Reading the interface of a nanobody against EthD

A phenylalanine on a helix was the only aromatic side chain at this site, among many small residues and beside a patch of strands. The target was the ethyl tert-butyl ether degradation protein EthD from Helotiales, possibly a single domain of it. All structures and effects here came from a prediction model, and real binding may differ.

Target sequence: MASQEIVVTLLYPATEKFDMNYYLTSHMATVEKQFTPTGLTKWQVVKAAPDTGYSTVCHLWFKSKEAADECFASAGNIMADIPNYTDVKPVTIGGQVVGGN

Starting nanobody: QVQLQESGGGLVQPGGSLRLSCAASGSISTFNLMGWYRQAPGKQREQVATISNDGSTNYADSVKGRFTISRDNAKNTVYLQMNSLKPEDTAVYYCNAWWVETAFSMEDSWGQGTQVTVSS

Modelled complex:
């Protein structure tokens, strides 16, 4: 069966207020627990290089667009947690995985 | 486009109460998160209270126990009940709606703001 895998990437604009330890140990734990049953397959967090305009980048892989849509439809509690680690809202982009290893 | 209209701001004495309203042009049950933010002169905008589409609420430590966020889906309106007001609460209060249109697109809308002034 052909893969319908997609990635959603969350880009946090540059800020002096980003608690990476909370993000990795608390926020992403909640994301993983809540989204994995519905189709999250992988996540990866990148500390962005200086002067890129961003502080943190999070990649979320989902088995399909439909799975991702379902996950995000119920993400109000996840979005409400953002002030616990940063003072900015992320910008999102995403699309279909069309290659890789 | 989603339009948000705040009302209920004004001048109040310390210890007083105000109730802010945020009327939305569409169904608020579709927004993942709605909330109230405030900006005092010379300061950055800060979150005051949020309410998610499942009814969960969050409050800034500075207002916990004094402010209550609630919603009325039938009226497409979110409220902020502000009790025991202090001069430090003086700010322009903004309503925000934040939602995921699709997994690839997060959207938000802001109201124009309503002034709250607590005179000492």
């Amino acid at each position: 069966m052909a893969s319908q895998e997609i990635v959603v990437t969350l880009l946090y604009p540059a800020t002096e207020k980003f608690d990476m330890n909370y993000y990795l140990t608390s926020h992403m734990a909640t994301v993983e627990k809540q989204f994995t049953p519905t189709g999250l397959t992988k996540w990866q967090v990148v500390k962005a290089a200086p002067d890129t305009g961003y502080s943190t980048v999070c990649h979320l892989w989902f088995k399909s667009k439909e799975a991702a849509d379902e996950c995000f439809a119920s993400a109000g509690n996840i979005m409400a947690d953002i002030p616990n680690y940063t003072d900015v809202k992320p910008v999102t982009i995403g699309g279909q995985v069309v290659g890789g290893n | 486009q989603v339009q948000l209209q705040e009302s209920g701001g004004g001048l109040v004495q310390p210890g007083g109460s105000l109730r802010l309203s945020c009327a939305a042009s569409g169904s608020i049950s579709t927004f993942n998160l709605m909330g109230w933010y405030r900006q005092a002169p010379g300061k950055q905008r800060e979150q005051v209270a949020t309410i998610s589409n499942d009814g969960s609420t969050n409050y800034a430590d500075s207002v916990k126990g004094r402010f209550t966020i609630s919603r009325d889906n039938a009226k497409n309106t979110v409220y902020l009940q502000m009790n025991s007001l202090k001069p430090e609460d003086t700010a322009v209060y903004y309503c925000n709606a934040w939602w995921v249109e699709t997994a690839f697109s997060m959207e938000d809308s802001w109201g124009q703001g309503t002034q709250v002034t607590v005179s000492s």

Numbering runs sequentially along each chain and follows no antibody scheme. Mutations were always in the binder, and the starting nanobody served as the first running best.

Candidate 1 was A103S+F104D, both in CDR3. A103 lay against target A68, D69 and F72, with a backbone hydrogen bond to D69, while F104 packed against target I6, V8, K65, G94 and G95. The mutations were predicted to compromise affinity severely. S103 kept the alanine's contacts and added a hydrogen bond to D69, but D104 only grazed the target. A small charged group was probably a poor substitute for a ring on this largely nonpolar patch.

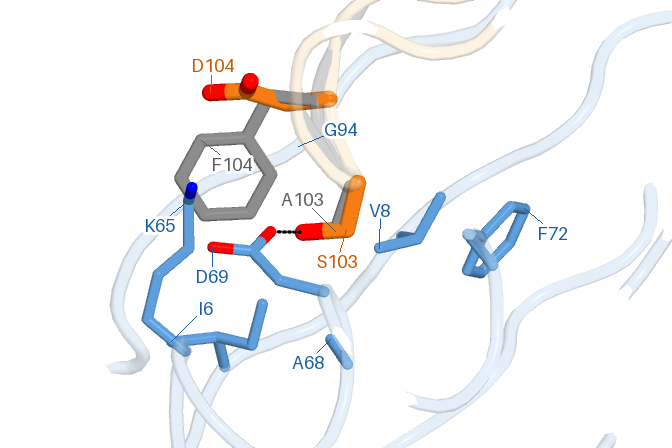
A103S+F104D near target I6, V8, D69 and F72, with old side chains gray, new ones orange and target residues blue. Here and below, any dashes link polar atoms that lie close in one sampled model; a bond that most other predictions lack is treated as absent in the text.

Candidate 2 was L33I+F104L. L33, in CDR1, rested on target M79 and A80, and F104 covered the strand patch. Binding was modelled for the pair, which hurt it badly. I33 preserved the leucine's contacts, whereas L104 held only G94. Being hydrophobic was apparently not enough at 104, perhaps because leucine lacks the ring's breadth.

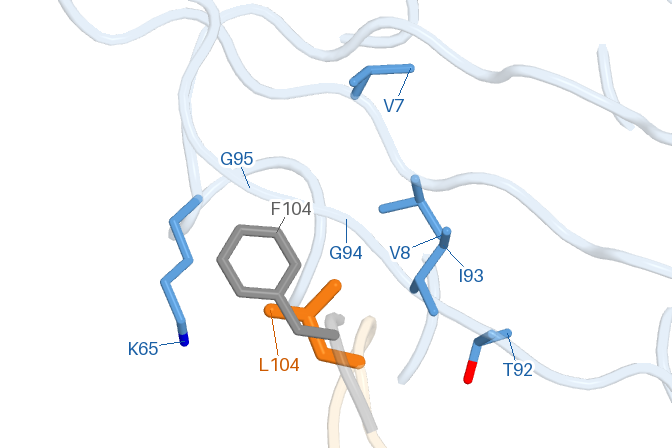
F104L beside target V8, K65, G94 and G95.

Candidate 3, L33G+F104L, changed the same residues, the leucine on the target's helix and the phenylalanine on its strands. Predicted binding trailed far behind that of the running best. The complex could not be placed reliably, leaving no contacts to interpret. Since L104 had allowed a defined complex alongside I33, removing the side chain at 33 may have added to the damage.

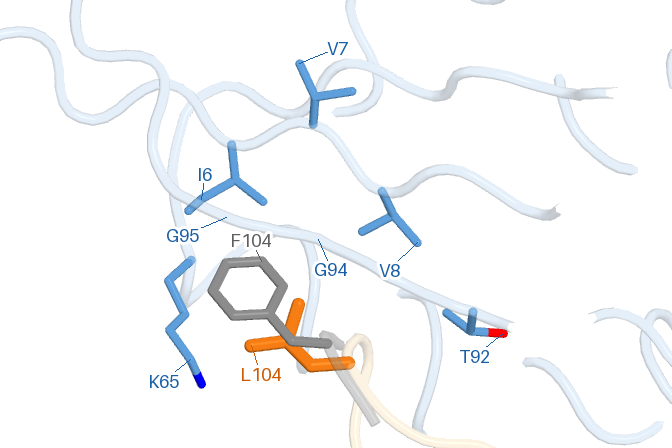
F104L with target I6, V8, G94 and G95.

Candidate 4 was F104H+D108E. F104 reached from target I6 and V8 to G95, and D108, also in CDR3, formed a salt bridge with target K89. With this variant, the binder was expected to bind much more loosely. E108 kept the bridge. H104 touched G94 and made a backbone hydrogen bond with T92, but lost I6 and V8, suggesting that a smaller, polar ring could not replace phenylalanine.

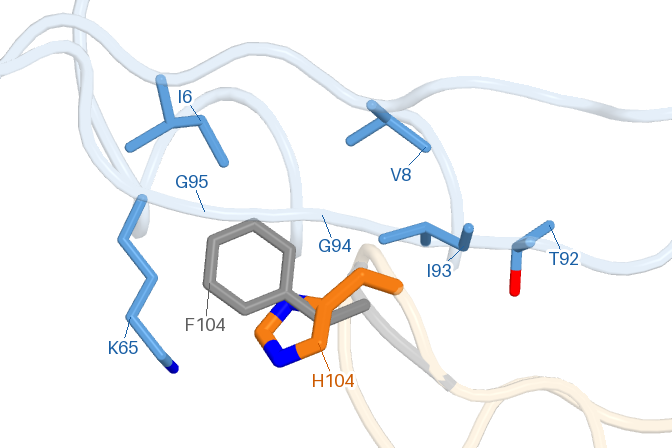
F104H among target I6, V8, T92 and G94.

Candidate 5 was N96D+W98R, in CDR3. N96 hydrogen-bonded to target K89, and W98 packed against target M79, I82, K89 and P90. These mutations sharply reduced predicted affinity. D96 gained a salt bridge to K89, but R98 put a positive charge near that lysine and lost the tryptophan's other contacts. Repulsion and lost packing probably outweighed the new ion pair.

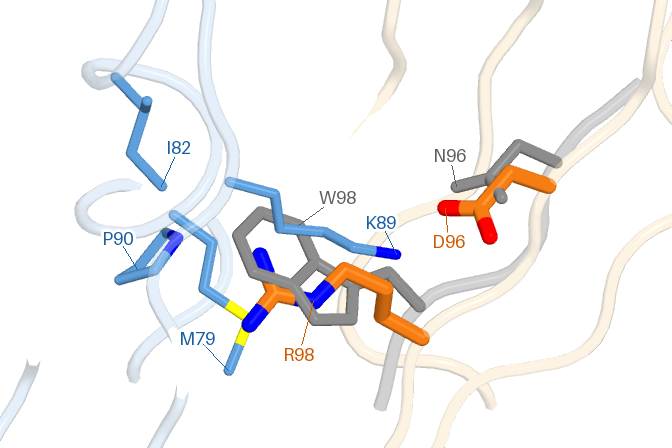
N96D+W98R with target M79, I82, K89 and P90.

Candidate 6 was N32Q+D108E. N32, in CDR1, hydrogen-bonded to the backbone of target F72 and A73 and touched M79, while D108 paired with target K89. The combination neither helped nor hurt computed binding appreciably, and was not kept. Q32 gave up those hydrogen bonds and lay against G76 and M79. E108 retained the salt bridge, and binder framework residue Y37 gained a hydrogen bond to K89, so gains and losses may have cancelled.

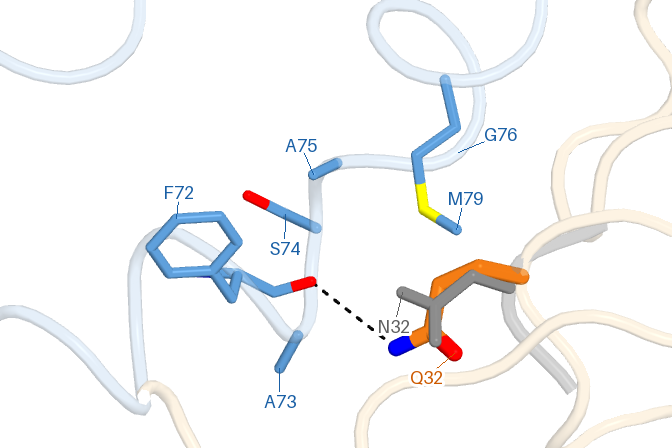
N32Q beside target F72, A73, G76 and M79.

Candidate 7 was T102R+F104T. T102, in CDR3, only brushed target K65 and D69, while F104 sat on the strands. Predicted binding fell far short of the running best. No trustworthy arrangement of the complex emerged. Losing the ring was a plausible cause, though the arginine could also have contributed.

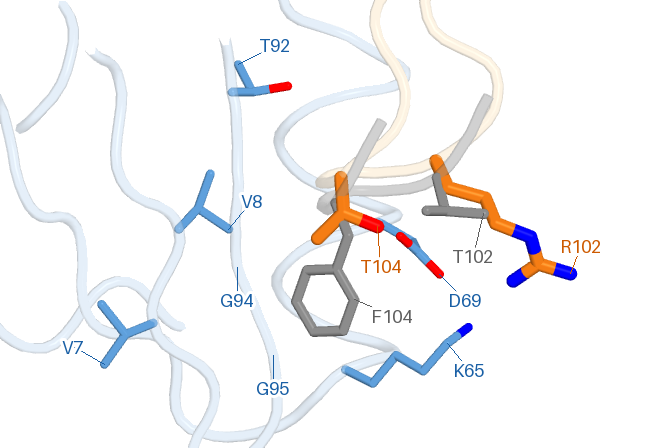
T102R+F104T near target V8, K65, D69 and G94.

Candidate 8 was V100I+F104V. V100, in CDR3, touched target F72 and M79, and F104 lay on target I6, V8 and their neighbours. Once mutated, the binder was predicted to hold the target far more loosely. Its placement was too uncertain to read contacts from, although a short, branched valine seemed unlikely to cover the area the ring had.

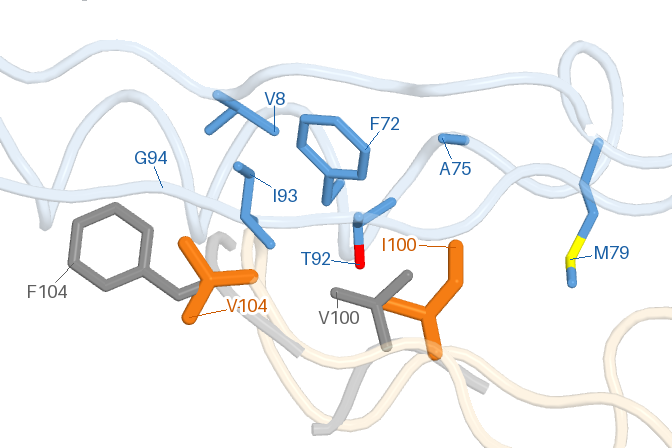
V100I+F104V with target V8, F72, M79 and G94.

Candidate 9 was N32H+T102N. N32 hydrogen-bonded to the backbone of target F72 and A73 and touched M79, and T102 skimmed target K65 and D69. The mutations boosted predicted affinity, and this became the running best. H32 kept the asparagine's contacts and added G76, while N102 settled against K65. Binder N58 also gained packing on target P83 and a hydrogen bond to N84. Histidine may have suited this spot by combining a hydrogen-bonding group with a flat face, but the mutations were not tested separately.

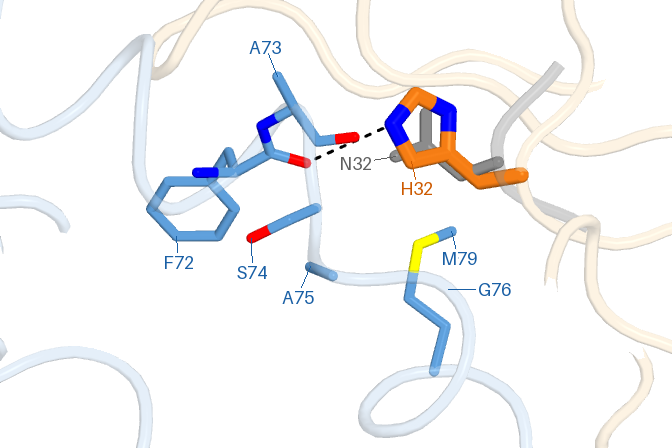
N32H against target F72, A73, G76 and M79.

Candidate 10 was H32Y+L33A. H32 bonded to the backbone of target F72 and A73 and rested on G76 and M79, while L33 now touched only target A80. When binding was computed, the pair hurt it. Y32 kept the F72 bond and packed on A75 and M79, but lost the A73 bond, and A33 made no consistent contact. The hydrogen bond from binder N58 to target N84 also disappeared. Either mutation could have loosened the fit along the helix.

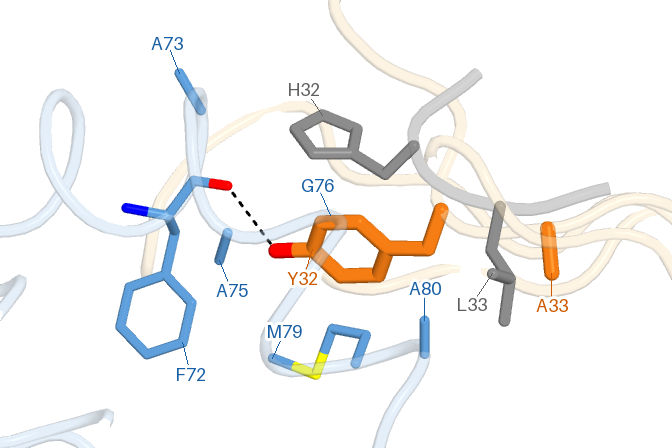
H32Y+L33A near target F72, A73, M79 and A80.

Candidate 11 was N102T+F104M. N102 leaned on target K65, and F104 still touched target I6, V8, K65, G94 and G95. Modelled binding lagged well behind that of the running best, by a large margin. M104 reached I6, V8 and G94 but not K65 or G95, T102 made only glancing contact, and binder A103 and M106 lost some packing. A flexible methionine may have supported the loop less well than a rigid ring, though the reversion at 102 could share the blame.

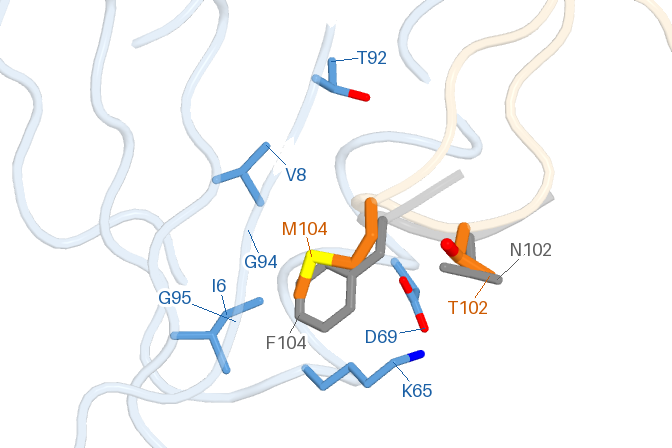
N102T+F104M with target I6, V8, K65 and G94.

Candidate 12 was W98T+A103K. W98 spanned target M79, I82, K89 and P90, and A103 fitted against target K65, A68, D69 and F72. In this form, the binder was expected to bind much less tightly. It shifted on the target, leaving T98 scarcely touching M79 and K103 just grazing T92 and G94. Threonine was probably too small for the tryptophan's place, and lysine may have been too long for the alanine's.

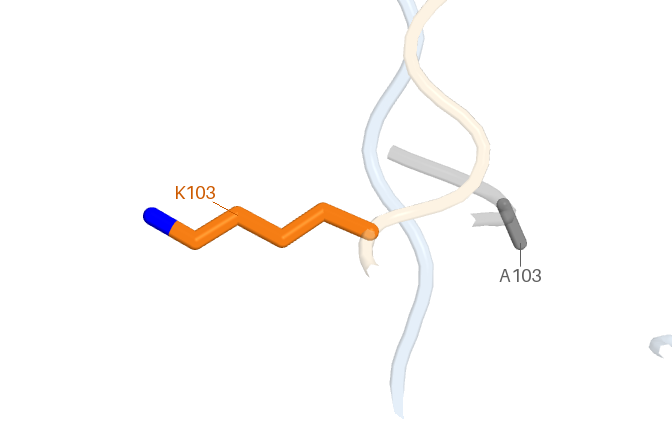
A103K with the old binder laid onto the new pose, where no target residue is close enough to be drawn.

Candidate 13 was S52A+V100I. S52, in CDR2, touched target G76, and V100 sat against target F72 and M79. The mutations compromised predicted affinity. A52 largely lost G76, while I100 touched the same residues as valine. The missing hydroxyl or crowding at 100 could have mattered, but the contacts did not settle which.

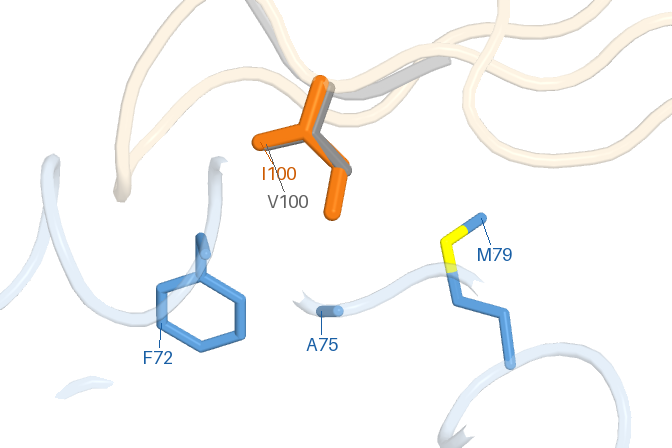
V100I beside target F72, A75 and M79.

Candidate 14 was S56I+N58W, both in CDR2. S56 hardly reached target N77 and A80, while N58 packed on target P83 and hydrogen-bonded to N84. Binding was modelled for this pair, which helped it, and both mutations were carried forward. I56 now packed on N77 and A80, and W58 lay against P83 without the N84 bond. Aromatic rings often pair well with proline, and the added nonpolar surface probably more than repaid the lost hydrogen bond.

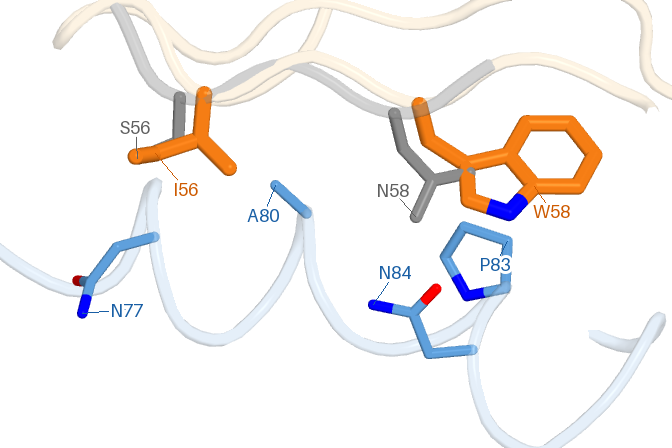
S56I+N58W with target N77, A80, P83 and N84.

Candidate 15 was V100A+D108E. V100 contacted target F72 and M79, and D108 held the salt bridge to target K89. Predicted binding surpassed that of the running best, which this variant replaced. A100 touched only F72, and E108 kept the bridge. Binder H32 added packing on A73 and A75, and Y37 bonded to K89, as in candidate 6, although binder N102 lost K65 and M106 lost F72. A smaller residue at 100 may have let the loops settle closer, but the glutamate could also have contributed.

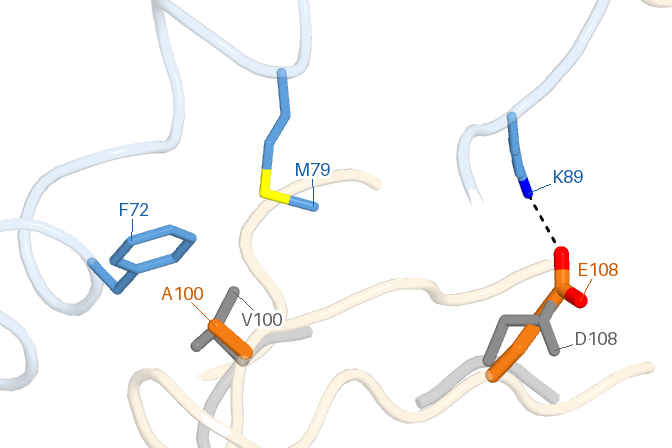
V100A+D108E with target F72, M79 and K89.

Candidate 16 was H32Y+N96I. H32 bonded to the backbone of target F72 and A73 and packed along the helix, and N96 bonded to target K89. With these mutations, the binder was predicted to bind far more loosely. Y32 again lost the A73 bond, I96 made little contact with K89, and the salt bridge from binder E108 vanished. Isoleucine cannot hydrogen-bond through its side chain, so it probably disrupted the polar group around the lysine.

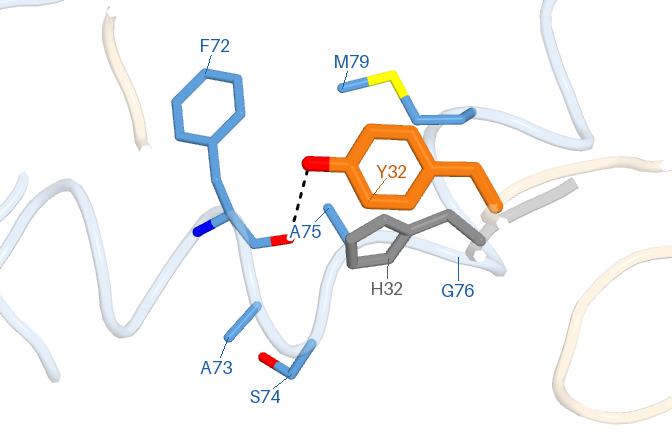
H32Y beside target F72, A73, G76 and M79.

The best design overall was candidate 15, carrying N32H+S56I+N58W+V100A+T102N+D108E. Its predicted binding was far better than the starting nanobody's, and its interface was modelled with confidence.

Final sequence: QVQLQESGGGLVQPGGSLRLSCAASGSISTFHLMGWYRQAPGKQREQVATISNDGITWYADSVKGRFTISRDNAKNTVYLQMNSLKPEDTAVYYCNAWWAENAFSMEESWGQGTQVTVSS

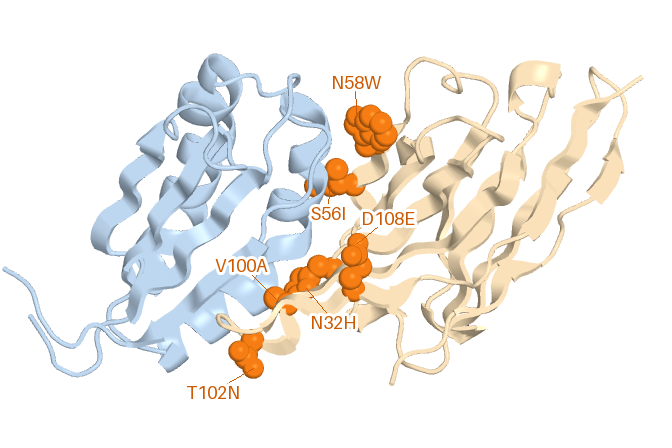
The final complex, with the target pale blue, the binder pale orange and side chains that differ from the start as orange spheres.

The predictions favored two aromatic anchors in the binder: F104 on the target's strands at I6, V8, G94 and G95, and W98 against M79, I82, K89 and P90. Every candidate replacing either fared far worse, though each also carried a second mutation. Along the target's helices, the favored design had histidine at 32 to bond with the backbone of F72 and A73, small residues at 100 and 103 beside F72, and nonpolar bulk at 56 and 58 over A80 and P83, with L33 and S52 retained. Target K89 was best served by polar and acidic partners, namely binder Y37, N96 and E108. The combinations to avoid shrank either anchor, brought positive charge near K89, or placed a nonpolar residue at 96, tyrosine at 32 or a long side chain at 103.